Substitutions in a nanobody against mycoredoxin

The target is mycoredoxin from a Chloroflexota bacterium: MSNGIMMYSTTWCPDCRTAKRVFKEEQIAYTEIDIEKDESARDLVVKLNGGNQVVPTIVFPDGSMLAEPSAAVLKEKIASLR

The starting nanobody, numbered sequentially along its chain, is: QVQLVESGGGLVQAGGSLRLSCAASGSDSIMEIVGWYRQAPGKQRDFLAVINRGGITNYADSVKGRFTISRDNAKNTAYLQMNSLKVEDTAVYYCAAIVLSPNPGAYWGQGTQVTVSS

In silico complex, binder last:
């Protein structure tokens, strides 16, 4: 479950803080990439999102994505993958 | 250290097809998001196509309908199928990928030349 959860974030991002709290509460491991510090990673994420930089962008092991999810939406998604 | 390697480039006549491959070499690193780009001499590098591990894709308008990005997760390899090639497709083609570990981030290949003759 924890393998393959990717969070694309920036250094200061209030919605990213919400996602991190949920992952901690649910004891879910994830890999974080700061797309302000990696321009090429940013371009790949933006292109995948259809041209918008949306943080957090969270990609799950089934390949689905959530952009700026609420805590409730994120918890529901995590539950669906368990 | 992660190294991406492109292959499949070469000389082809207009109207022809080529399939490019991009693989992570010398590592167990999984490519999460893979993109193909190209750069002709004297021009900026252009985005072509992107794919994530789950198969979500996007394409530049200039290649939509002619190019198809795909991947084989078991081989940790991505492909760019290029059909109906035109002389203006002549460029060096690069793959770039976000790789999970050991050092998560974006990496680039060295490029493979594609030359389309009229």
């Amino acid at each position: 479950m924890s393998n393959g959860i990717m969070m694309y974030s920036t250094t200061w991002c209030p919605d990213c803080r919400t996602a991190k709290r949920v992952f901690k509460e649910e004891q879910i491991a994830y890999t974080e990439i700061d797309i302000e510090k990696d321009e090429s990673a940013r371009d790949l994420v933006v292109k995948l999102n259809g041209g918008n930089q949306v943080v957090p962008t969270i990609v799950f092991p089934d390949g689905s994505m959530l952009a700026e999810p609420s805590a409730a939406v994120l918890k529901e998604k995590i539950a669906s993958l368990r | 250290q992660v190294q991406l390697v492109e292959s499949g480039g070469g000389l082809v006549q207009a109207g022809g097809s080529l399939r490019l491959s991009c693989a992570a070499s010398g590592s167990d690193s999984i490519m999460e998001i893979v993109g193909w780009y190209r750069q002709a001499p004297g021009k900026q590098r252009d985005f072509l196509a992107v794919i994530n591990r789950g198969g979500i894709t996007n394409y530049a308008d200039s290649v939509k309908g002619r190019f198809t990005i795909s991947r084989d997760n078991a081989k940790n390899t991505a492909y760019l199928q290029m059909n109906s090639l035109k002389v203006e497709d002549t460029a060096v083609y690069y793959c770039a990928a976000i790789v999970l570990s050991p050092n998560p981030g974006a990496y680039w290949g060295q490029g493979t030349q594609v030359t389309v003759s009229s």

All structures and effects on binding described here come from computer prediction, and none has been measured.

What does V50G+I51N+I56L do in the nanobody's CDR2, where V50 rests on target K47 and L48, I51 grazes L48 and I56 lies against it? Predicted binding is about unchanged, so the starting design remains the template, the best design so far, on which each round builds. L56 still covers L48, but G50 hardly reaches it, and binder N52 loses a hydrogen bond. New contacts elsewhere, including binder I33 with target V45, may offset the losses.

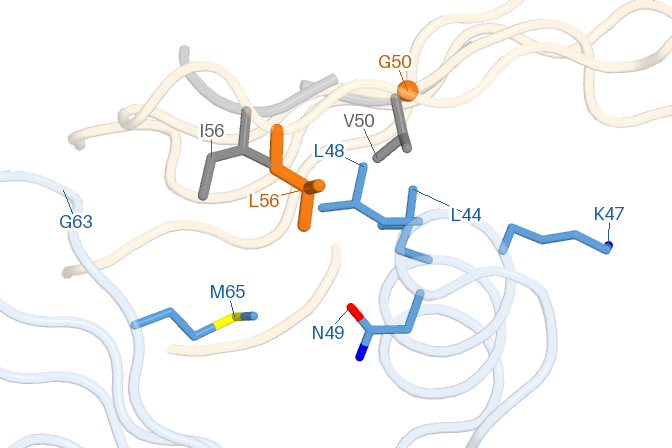
I56L and V50G near target K47 and L48, with old side chains in gray, new ones in orange and target residues in blue. Throughout, dashed lines are the polar contacts of just the one model drawn; the text goes by what most predictions agree on, which may be fewer bonds.

How does N52Q fare, given that binder N52 in CDR2 touches target L48 and hydrogen-bonds to the backbone of G63? It is predicted to impair binding severely and is dropped. No reliable bound arrangement emerges. Glutamine carries the same amide one carbon farther out, which may fit poorly in this template.

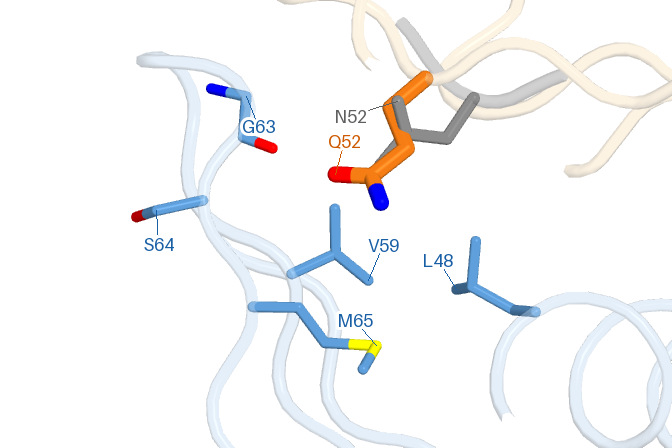
N52Q beside target L48, V59 and G63.

What follows from R53G+P104A+G105F? In CDR2, R53 hydrogen-bonds to the backbone of target G4, while in CDR3, P104 sits on target T31 and I33, and G105 brushes target I33 and D38. The trio is expected to reduce affinity sharply and is discarded. The model cannot place the nanobody confidently. Losing arginine's bond, losing proline's rigidity or crowding the loop with phenylalanine could each contribute.

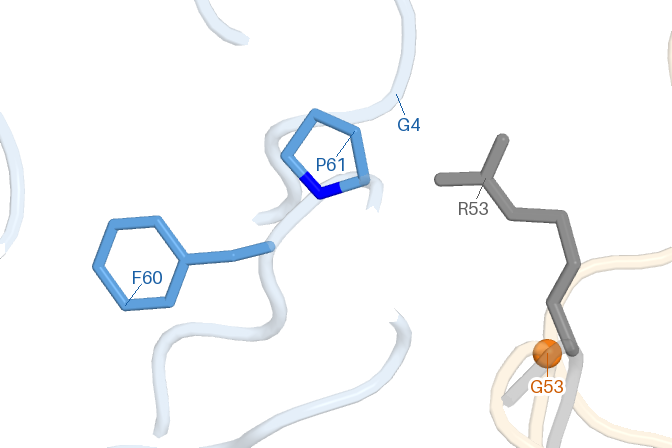
R53G near target G4, F60 and P61, with the variant laid onto the template's pose.

How does the binder respond to G54R+A97L, when G54 in CDR2 only skims target D62 and G63, and A97 in CDR3 skims L44? Binding is predicted to be greatly impaired, and the template stays. R54 reaches target G63 and S64, but L97 gains nothing. Binder E32 leaves target M6, binder I33 leaves Y8, and N52 loses its bond to G63, suggesting that the added bulk disturbs established contacts.

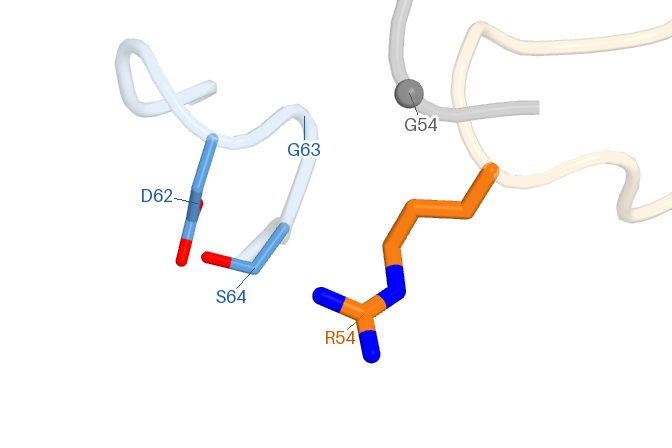
G54R beside target D62, G63 and S64.

What about I56F+L100N, which replaces the binder's I56 on target L48 and its CDR3 residue L100 on target M6 and T31? This pair is expected to enhance affinity and becomes the template. F56 stays on L48, while N100 keeps the M6 contact and hydrogen-bonds to T31. A broader hydrophobic surface over the leucine and an amide suited to threonine's hydroxyl are both plausible reasons, and the round cannot separate them.

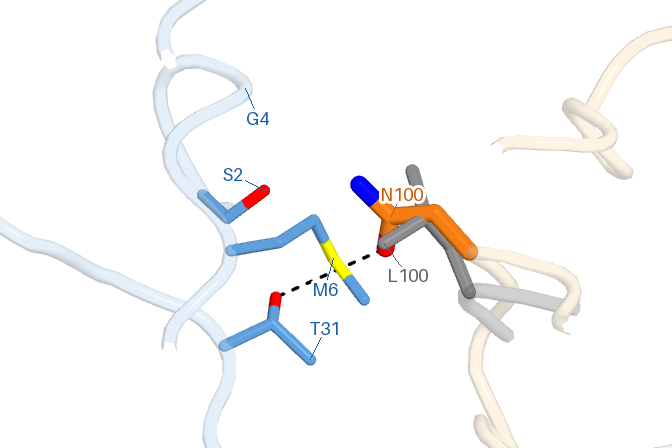
L100N near target M6 and T31.

Where does I33G+G35T+R53P lead? In CDR1, binder I33 nestles against target Y8, L44 and L48, and G35 grazes L44. Binder R53 now only brushes target G4 and P61. A large reduction in affinity is expected, so none is kept. The complex has no dependable pose. Glycine removes a side chain from the hydrophobic patch, a likely cost, though threonine and proline could also strain the binder.

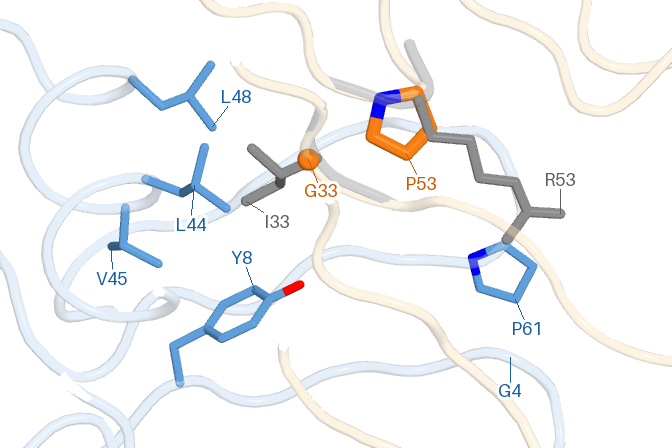
I33G and R53P near target Y8, L44, L48 and P61, with the variant laid onto the template's pose.

What happens with I33F+G35I+I98R, which changes the same two CDR1 positions along with I98, a CDR3 residue lying on target Y8, A41 and L44? It is predicted to impair binding heavily and is set aside. Again the binder's placement is uncertain. All three side chains grow, and arginine brings charge to a largely nonpolar site, so crowding or a buried charge may be responsible.

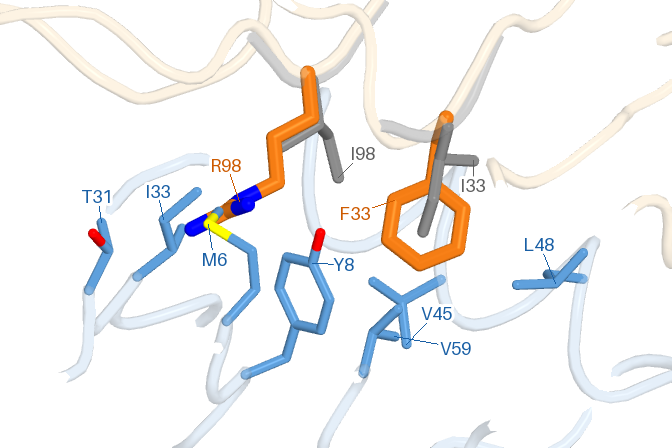
I33F and I98R near target M6, Y8 and L48, with the variant laid onto the template's pose.

How does N52Q behave in the template carrying F56 and N100, where binder N52 touches target L48 but has no bond to G63? Here it is predicted to improve binding, and it is carried forward. Q52 keeps L48 and reaches the G63 backbone. Binder R53 gains hydrogen bonds to the backbone of target F60 and P61, although N100 loses its bond to T31. The same substitution had the opposite predicted effect earlier, so its value apparently depends on the residues at 56, 100 or both.

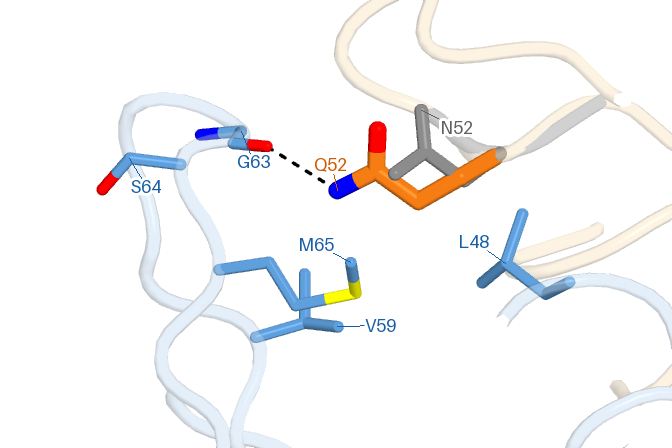
N52Q near target L48, G63 and M65.

What does F56S do to the binder, whose F56 ring covers target L48? On its own it is expected to reduce affinity greatly, and F56 is retained. Serine finds no stable partner, the nanobody shifts, and framework Y37 no longer leans on target D43. A small polar group probably cannot supply the hydrophobic contact that holds this part of CDR2 in place.

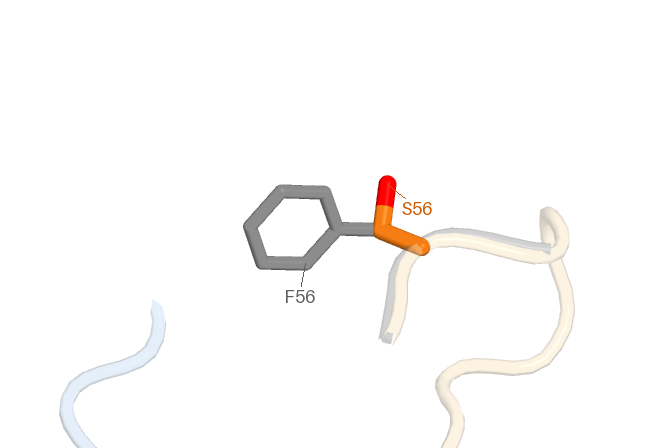
F56S, with the old binder laid onto the new pose and no target residue close enough to be drawn.

What comes of N100Y+P104V in CDR3, where N100 touches target M6 and bonds to the S2 backbone, and P104 rests on target T31 and I33? The pair is predicted to impair binding badly and is rejected. Neither new residue stays in contact with the target, and binder A106 loses its backbone hydrogen bond to target D38. Tyrosine's size or the loss of proline may reshape the loop.

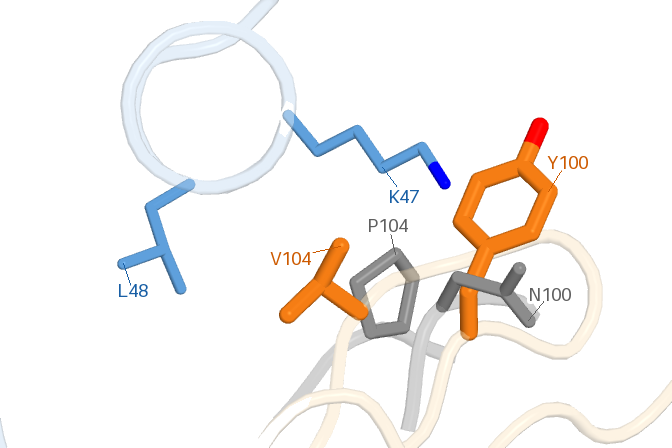
N100Y and P104V with target K47 and L48, the old binder laid onto the new pose.

How does E32M+A97L turn out, with CDR1's E32 lying against target M6 and binder A97 only just reaching target L44? Affinity is expected to fall steeply, leaving the template as it is. M32 touches both M6 and V59, L97 again adds nothing, and binder R53 loses its bond to target F60. These modest changes do not explain so large a drop. A97L is a suspect after two such results, but it is never tested alone.

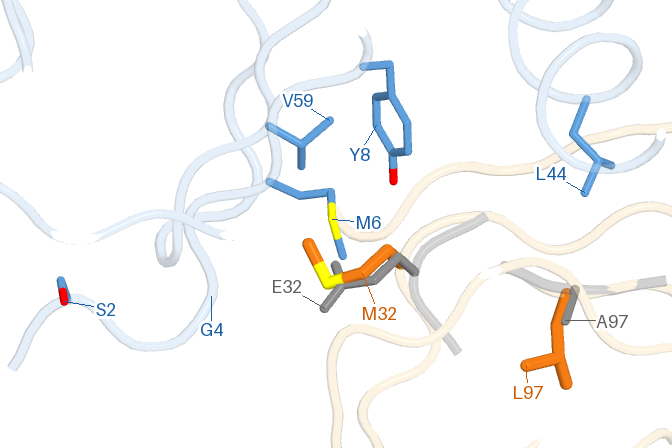
E32M and A97L near target M6, L44 and V59.

What is the effect of I30M, at a CDR1 position touching target S2? Binding is predicted to stay much the same, and the template keeps I30. Methionine makes no lasting contact, which suggests that this side chain contributes little at the interface's edge.

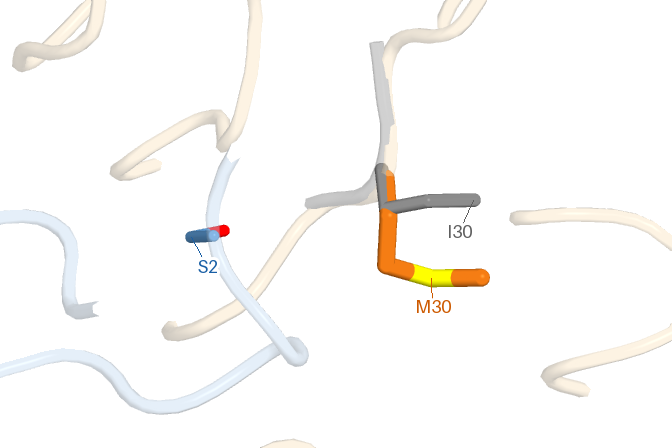
I30M near target S2.

What results from F56W+N58R+G105L? Binder F56 covers target L48, N58 in CDR2 hydrogen-bonds to the backbone of target K47, and G105 skims target I33 and D38. The set is expected to reduce affinity drastically and is not adopted. No trustworthy pose is found. Every side chain is larger, and arginine would put positive charge near a lysine, but the cause cannot be singled out.

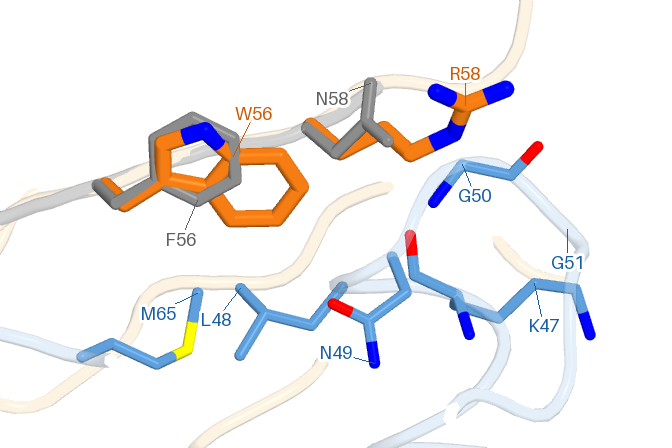
N58R and F56W near target K47 and L48, with the variant laid onto the template's pose.

What does G54H do alone, where the binder's glycine lightly touches target G63? It is predicted to impair binding, though less than the steep drops above, and G54 stays. H54 bonds to the backbone of target P61 and contacts D62 and G63, while binder R53 loses its bonds to F60 and P61. As with arginine here, a bulky side chain seems to gain contacts at its neighbors' expense.

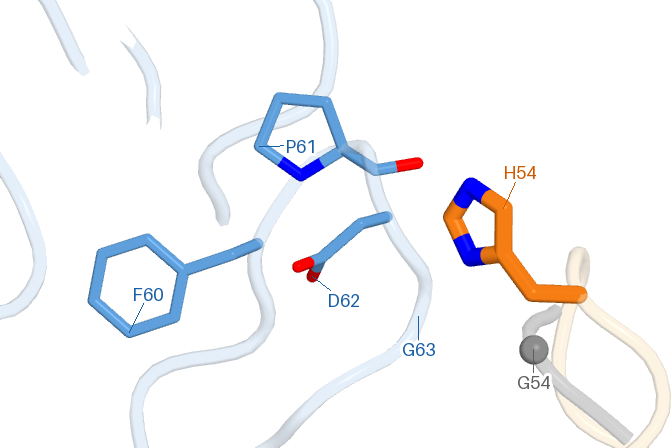
G54H beside target P61, D62 and G63.

How does R53M+I98V compare, given binder R53's bonds to the backbone of target F60 and P61, and I98's seat on target Y8, A41 and L44? A major loss of affinity is expected, so both original residues remain. The prediction settles on no convincing complex. Methionine cannot donate arginine's side-chain hydrogen bonds, and valine fills less space than isoleucine. Either could matter.

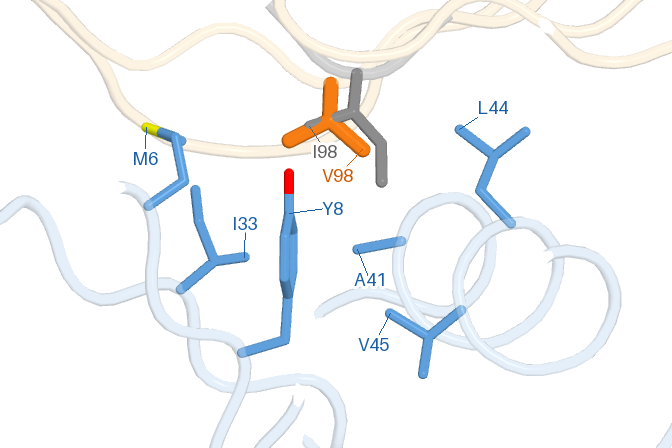
I98V near target Y8, A41 and L44.

What does Q52M+N58T+N100P bring? Binder Q52 touches target L48 and bonds to G63, N58 bonds to K47, and N100 touches M6 and bonds to S2, each bond going to the backbone. The combination is predicted to improve binding and becomes the template. M52 lies against target L48, V59 and M65, T58 bonds to the L48 backbone, and P100 keeps M6. Target N3 gains hydrogen bonds with binder E32 and the I30 backbone, plus contact with R53. Methionine plausibly suits its nonpolar surroundings and proline may steady CDR3, but the credit belongs to the set.

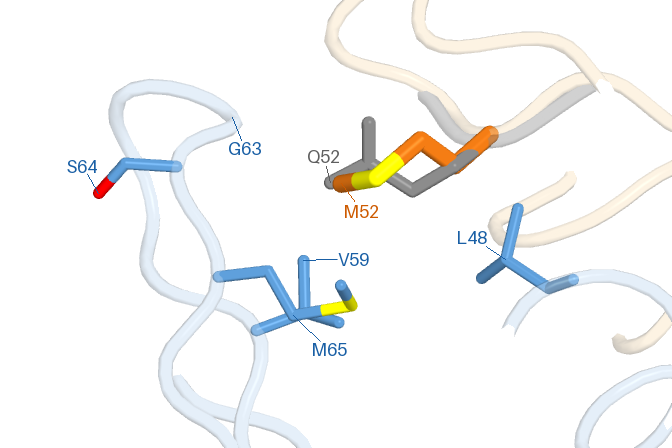
Q52M near target L48, V59 and M65.

The best design overall carries N52M+I56F+N58T+L100P and is predicted to bind far better than the start: QVQLVESGGGLVQAGGSLRLSCAASGSDSIMEIVGWYRQAPGKQRDFLAVIMRGGFTTYADSVKGRFTISRDNAKNTAYLQMNSLKVEDTAVYYCAAIVPSPNPGAYWGQGTQVTVSS

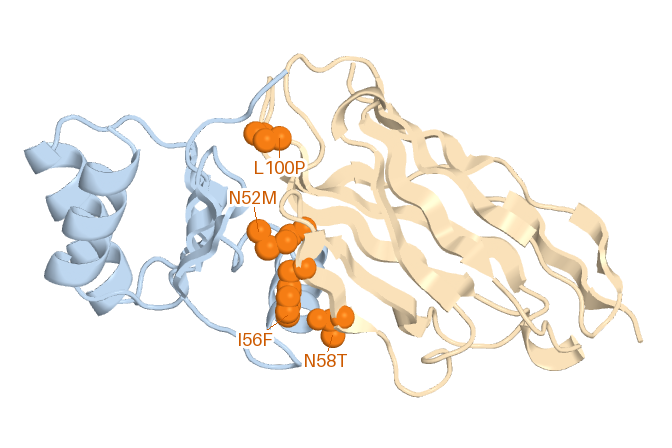
The whole final complex, with the target in pale blue, the binder in pale orange and side chains that differ from the start as orange spheres.

Against this target, the predictions favor hydrophobic cover of Y8, L44 and L48, supplied by binder I33, V50, F56 and I98. Position 56 has the most direct evidence and appears to need a sizable nonpolar side chain. Methionine at binder 52 extends the cover to target V59 and M65, while prolines at 100 and 104 lie on target M6, T31 and I33.

Around this patch, the favored design places hydrogen-bonding groups: binder R53 and T58 meet the target backbone, and E32 meets target N3. Framework Y37 and W108 bond to target D43 and S40, and the binder's A106 backbone to D38, though these three positions are never varied.

The predictions argue against a small polar residue at binder 56 and bulk at 54. More tentatively, since those substitutions come only in combinations, they discourage enlarging 35, 97 or 105 and replacing the binder's I33, R53, I98 or P104.